# Side chains at the interface of an ATS3B minibinder

The starting design was a 65-residue, three-helix minibinder that sat against strands and neighbouring loops of embryo-specific protein ATS3B from Arabidopsis thaliana. All structures and binding outcomes here were computed, and none came from an experiment.

Target sequence: KVLDPPHVAESFNVSLIQKLGNTCAYTVIISTSCSSTRYTRDQISVAFGDGYGNQIYAPRLDDPSTKTFEQCSSDTFQINGPCTYQICYVYLYRSGPDGWIPNTVKIYSHGSKAVTFPYNTYVPESVWYGFNYCNSASDSNVLAIGLRRSVIILLGFVVAGTTLLL

Starting binder: EKDIEDYMSPENRRRHAELVARFQKDGATEELFRELQEIYAASVNIEPAFAFDILMLQQAVERAL

In silico complex, binder last:
Amino acid sequence: KVLDPPHVAESFNVSLIQKLGNTCAYTVIISTSCSSTRYTRDQISVAFGDGYGNQIYAPRLDDPSTKTFEQCSSDTFQINGPCTYQICYVYLYRSGPDGWIPNTVKIYSHGSKAVTFPYNTYVPESVWYGFNYCNSASDSNVLAIGLRRSVIILLGFVVAGTTLLL
Amino acid sequence: EKDIEDYMSPENRRRHAELVARFQKDGATEELFRELQEIYAASVNIEPAFAFDILMLQQAVERAL
Repeated sequence: KVLDPPHVAESFNVSLIQKLGNTCAYTVIISTSCSSTRYTRDQISVAFGDGYGNQIYAPRLDDPSTKTFEQCSSDTFQINGPCTYQICYVYLYRSGPDGWIPNTVKIYSHGSKAVTFPYNTYVPESVWYGFNYCNSASDSNVLAIGLRRSVIILLGFVVAGTTLLL
Repeated sequence: EKDIEDYMSPENRRRHAELVARFQKDGATEELFRELQEIYAASVNIEPAFAFDILMLQQAVERAL
């Protein structure tokens, strides 16, 4: 059993607002298609995670000094974040006028299976664009994603205030 | 590195928490789903981190409909 998944609503301890597991290091390798524009000055960010609410957010991977995301190239990023179960989603965010066509996003973590997401397509501007196949597991634990910090505040009201809004 | 919430304004963290509470109280509704779509569209160009959390909530609501 890798990590115990969080329980939806019923199990969240509102008094524990920063219940984070261990921090893990991820190696993210993003290759850019030979069909992409020669270079891009666009802002590029990535988010990925599991179906249990453990997510990694890495804004502004673009770096002109290292010529990131040039045509026919690969870029490697070292990103820290919460440890996860099997990573099953990734989203890219692109903002700017130049455009960009990634081939693949590969994500490696010490102790977990590497995953590859085959984009091979133009990333639309100013949207989170990617893959989420966590649903293939049909697990209600996906509903816990993003709830940890928000639920702490609201459960505090429910527990202390006696669900008066029912 | 920081959690996604650390890339949001305090106001947007609160807005997200309130939407989560609404989902927990009322369950998935078409009204909530559409409101999340509108919030996502309005925020994704300005605060991508907030928009990402909204997108994840939107997907959770959609699956529960």

Helix 3 supplied much of the interface. Binder F52 lay against target A47, Q55, Y89, Y91 and W128, flanked by binder P48 and M56, while binder D53, Q59 and R63 formed hydrogen bonds. Helix 2 reached target Y93 and W128, and the binder's N-terminal loop rested on target Q55, Y57, P59 and N80.

## Helix 3 and the N-terminal loop

The first design changed D to Y at position 6, Q to I at 24, A to Y at 51 and R to Y at 63. It was predicted to destabilize the complex severely. Only binder R63 had made steady contact, packing against target N135 and hydrogen bonding to it. Tyrosine may have been too rigid to replace arginine there, but the mutant could not be placed reliably, and any of the four mutations could have contributed.

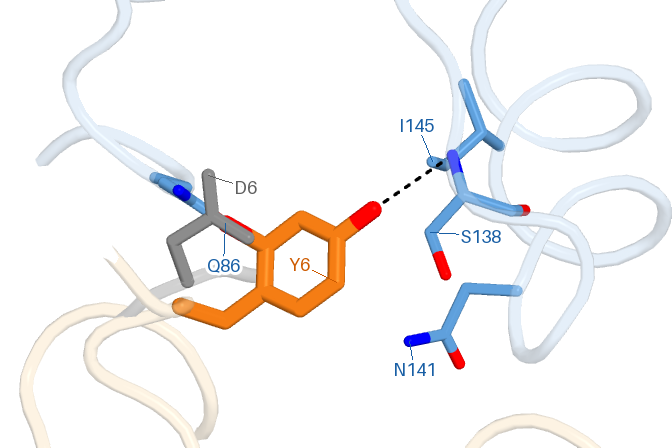
D to Y at binder position 6, with the old side chain gray, the new one orange, and target Q86, S138, N141 and I145 blue. In every panel, a dashed line is a polar contact in that particular model; the text counts only contacts that most of the models share.

Again from the start, E to M at position 1, E to Y at 5 and A to E at 17 were together expected to hurt badly. Binder E1 had leaned on target N80, while the other two had no lasting contact. No dependable binding mode emerged, and that small original footprint did not explain so large a loss.

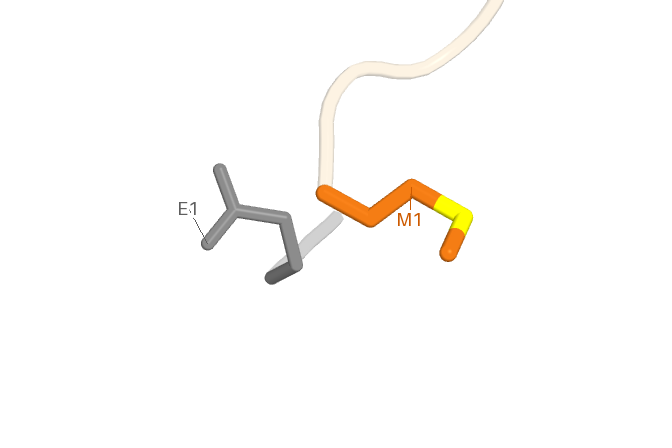
E to M at binder position 1, with no target residue near enough to draw.

Changing P to M at position 48 and F to D at 52 was predicted to be strongly destabilizing. Binder P48 had nestled against target Y93 and W128, with a backbone hydrogen bond to the latter, and binder F52 had covered the aromatic patch beside it. The mutant's placement was uncertain. Burying a charged aspartate where a phenyl ring had been would probably be costly, although the proline's share could not be separated.

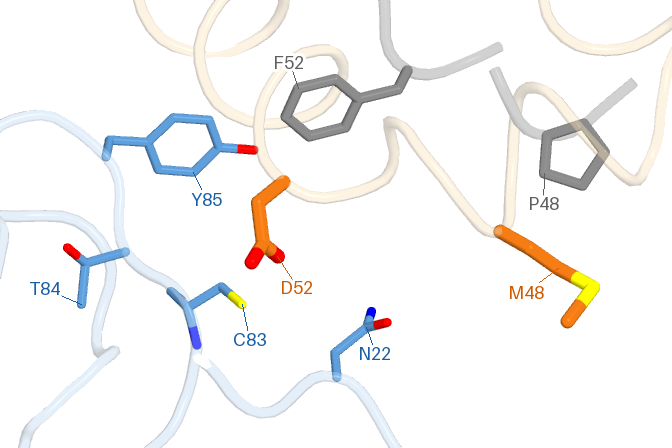
F to D at binder position 52 and P to M at 48, with target N22, C83, T84 and Y85.

The next design combined I to Q at position 4, H to T at 16, A to Q at 17 and V to Y at 44, and was expected to hurt greatly. Binder I4 had packed against target Q55 and Y57, and the backbone of binder V44 had bonded to target Y93. Neither helix 1 residue had a steady partner. A polar residue at 4 or extra bulk at 44 might have spoiled the fit, but there was no trustworthy pose to check.

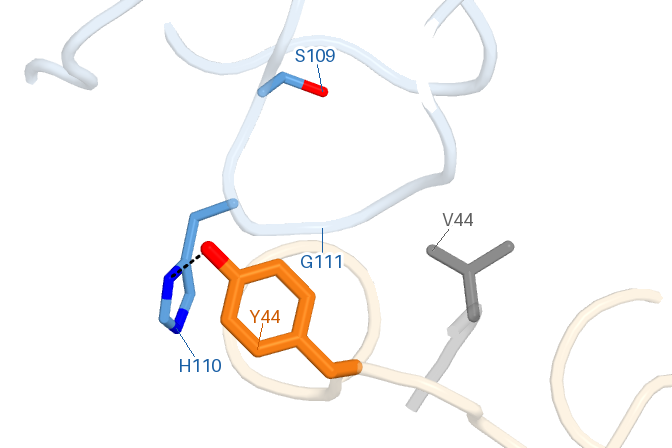
V to Y at binder position 44, with target S109, H110 and G111.

With I to A at position 4, E to Y at 5 and M to F at 56, the prediction was a large destabilization. The binder no longer settled convincingly. Alanine removed most of the side chain that had met target Q55 and Y57, and phenylalanine may have fitted target Y89 and Y91 less easily than flexible methionine had.

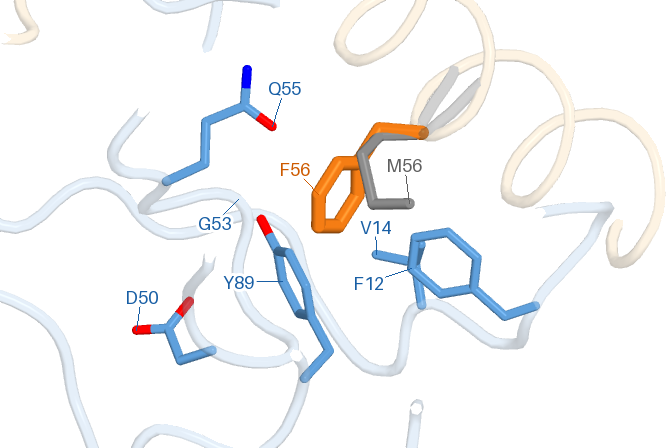
M to F at binder position 56, with target residues including F12, V14, Q55 and Y89.

Pairing E to Y at position 18 with D to A at 53 was expected to hurt substantially. Binder E18, in helix 1, had held no steady contact, whereas binder D53 had hydrogen bonded to target Q55. Alanine's side chain cannot make that bond, a plausible cause, though the new contacts were unresolved. The starting design remained the running best.

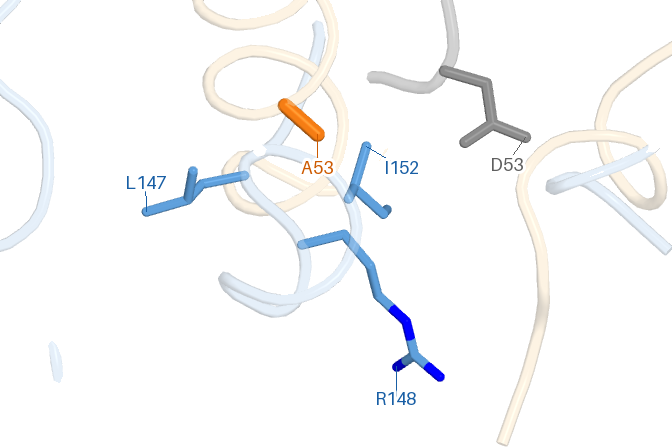
D to A at binder position 53, with target L147, R148 and I152.

## The helices and the loop beside target S126

A to I at position 21 and A to G at 60 were predicted to stabilize the complex greatly, and both were carried forward. Neither position, in helices 1 and 3 respectively, held a steady target contact before or after. The binder shifted, however, bringing its L55 against target Y91. The benefit may therefore have come indirectly from how the helices sat, and neither mutation could be credited alone.

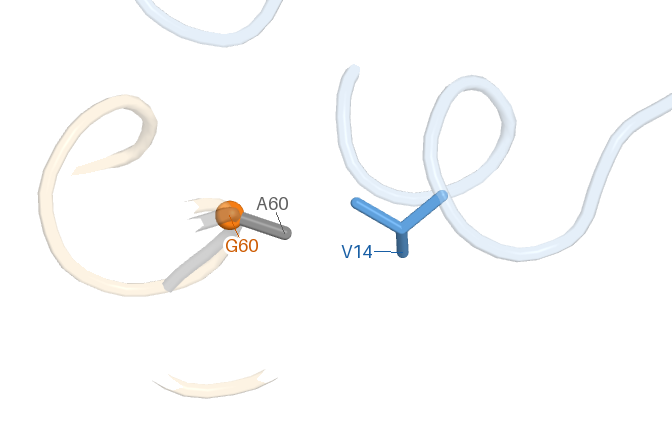
A to G at binder position 60, with target V14.

On that background came F to Y at position 33, Q to K at 37, N to R at 45 and Q to T at 58. The set was expected to help and became the running best. Binder N45, in the loop before helix 3, had only grazed target Y93 and S126. In the adjusted pose, arginine packed against target S126, perhaps thanks to its longer reach. The other three positions stayed without regular contacts, but could have influenced the shift.

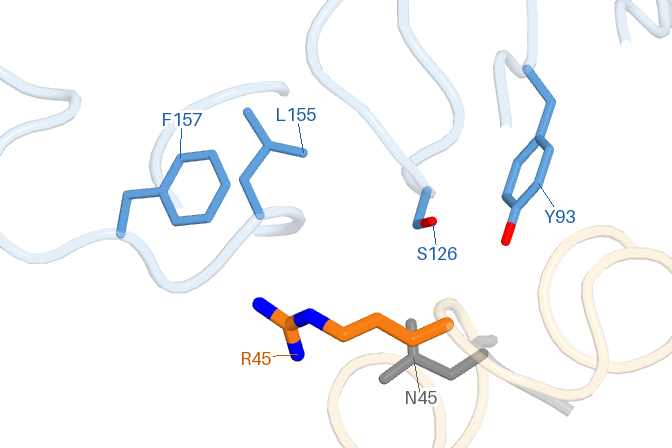
N to R at binder position 45, with target Y93, S126, L155 and F157.

Changing F to V at position 23 and R to S at 45 was predicted to destabilize the complex sharply, so neither was kept. No clear binding arrangement remained. Serine probably lacked arginine's reach to target S126. Binder F23 had not steadily touched the target, but a small, branched valine there could have loosened the helical bundle.

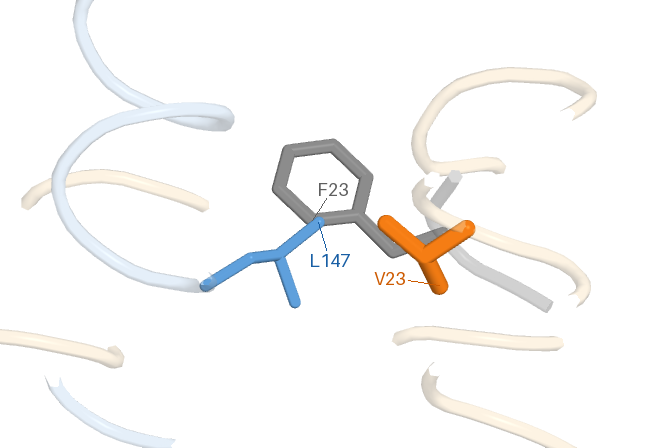
F to V at binder position 23, with target L147.

## Hydrogen bonds on helix 3 and the N-terminal edge

E to M at position 1, I back to A at 21 and D to Q at 53 were expected to hurt severely. Binder E1 had by then only brushed target N80, binder I21 had no steady partner, and binder D53 still bonded to target Q55. Glutamine's extra length may have upset that bond, although the model was too uncertain to show it.

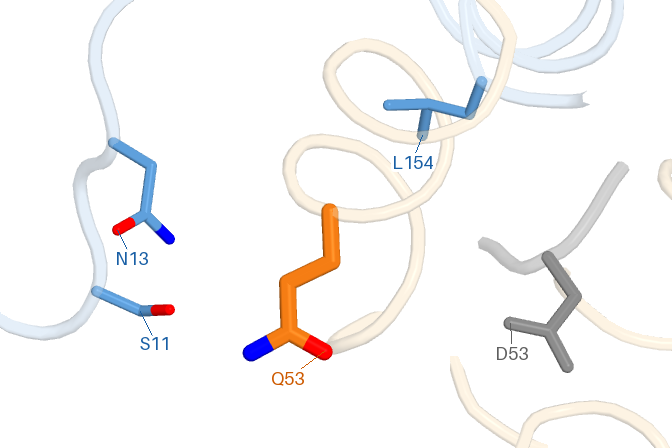
D to Q at binder position 53, with target S11, N13 and L154.

For F to V at position 23 with Q to F at 59, a large destabilization was predicted, and the running best stood. Binder Q59 had hydrogen bonded to target Y91 and N132, which a phenyl ring cannot do, and the mutant found no convincing pose. Both designs containing valine at 23 had now fared poorly, so position 59 could not take all the blame.

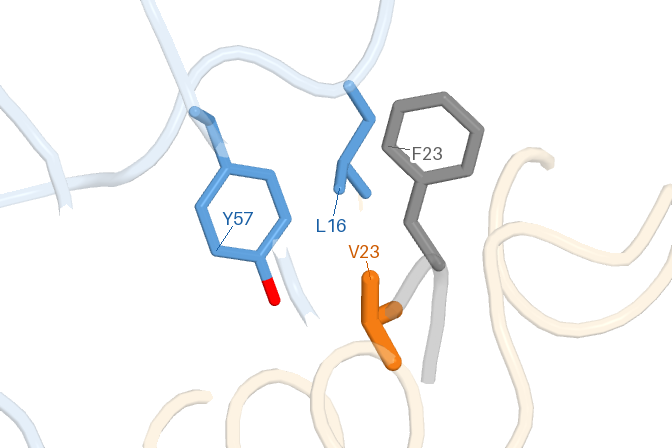
F to V at binder position 23, with target L16 and Y57.

Another design changed E to M at position 1, D to L at 3 and G back to A at 60. It was predicted to stabilize the complex and became the running best. Where glutamate had skimmed target N80, binder M1 packed against target T23, G81 and P82. Binder L3 also met target P82, whereas the aspartate had lacked a steady partner. As the pose moved, binder I4 regained its packing on target Q55, and binder A60 lightly touched target F12.

Two nonpolar side chains plausibly suited this uncharged patch better than two acids. Methionine at 1 had also appeared in two poor designs, so any benefit depended on its company. Glycine at 60 was evidently dispensable here.

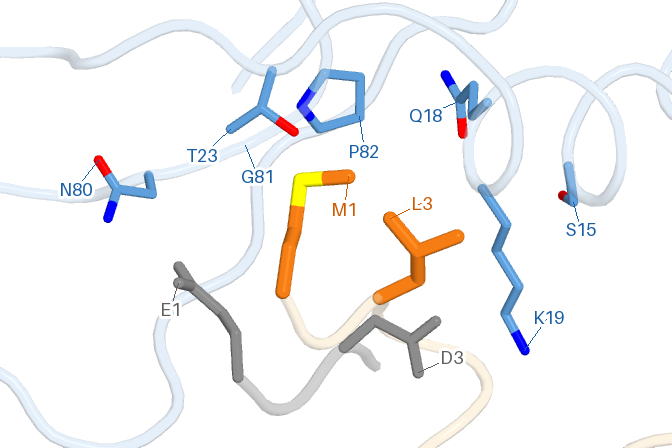
E to M at binder position 1 and D to L at 3, with target residues including T23, N80, G81 and P82.

R to Q at position 13, I to A at 21 and D to N at 53 were expected neither to help nor to hurt, and were not kept. Positions 13 and 21 remained without steady contacts, and binder N53 preserved the hydrogen bond to target Q55. In a shifted pose, binder F52 lost its packing on target Q55, while binder F23 met target P5 and V8, and binder K37 met target L155.

Asparagine matches aspartate's length, unlike the alanine and glutamine tried earlier. This suggested that reach and hydrogen bonding mattered more than charge at 53, though none of these mutations was tested alone.

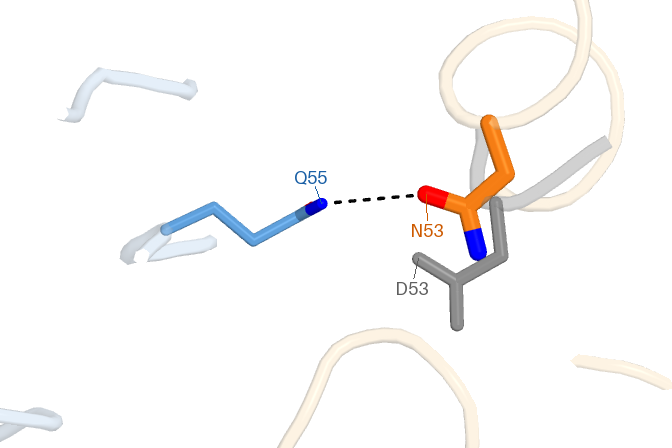
D to N at binder position 53, with target Q55.

Y to K at position 33 and Q to N at 59 left predicted stability about the same, and the running best was retained. Position 33 still had no steady contact. The shorter binder N59 only grazed target Y91 and N132, losing glutamine's hydrogen bonds. Meanwhile the binder moved, bringing its M8 and R13 against target R149 and its R14 against target I153. Either these contacts compensated or the lost bonds had contributed little.

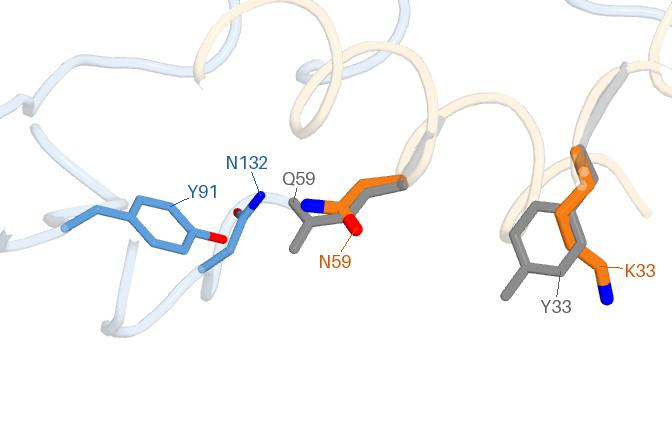
Q to N at binder position 59 and Y to K at 33, with target Y91 and N132.

## The interface as a whole

The best design overall was the one that introduced M1 and L3 together. It also carried I21, Y33, K37, R45 and T58, and was predicted to form a far more stable complex than the start.

Final binder: MKLIEDYMSPENRRRHAELVIRFQKDGATEELYRELKEIYAASVRIEPAFAFDILMLTQAVERAL

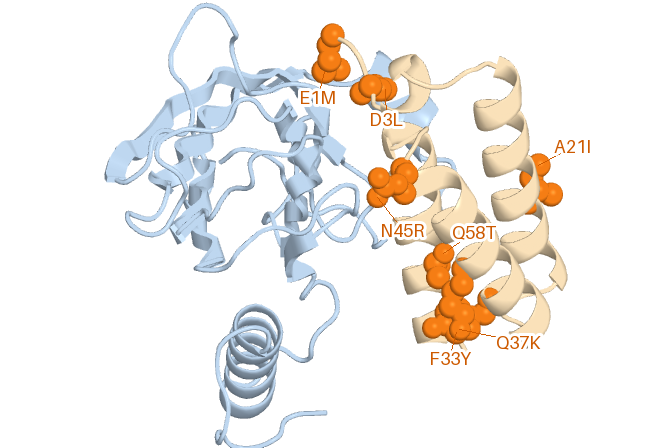
The final complex, with the target pale blue, the binder pale orange and side chains that differ from the start as orange spheres.

The predictions favored a nonpolar centre, with binder P48, F52, L55 and M56 covering target Y89, Y91, Y93 and W128. Around it, binder I4, Y7 and A49 lay against target Y57, while binder Y40 and the V44 backbone supplied hydrogen bonds. They also favored a short hydrogen-bonding side chain, D or N, at binder position 53, and accepted either Q or N at 59. At the edges, the preferred design had nonpolar residues at 1 and 3 against target P82, and a long side chain at 45 reaching target S126.

Because mutations always came in groups, the warnings were inferences. The predictions argued against charge at binder position 52, small or polar residues at 4, alanine or glutamine at 53, aromatic replacements at 44, 56 or 59, and valine in place of F23.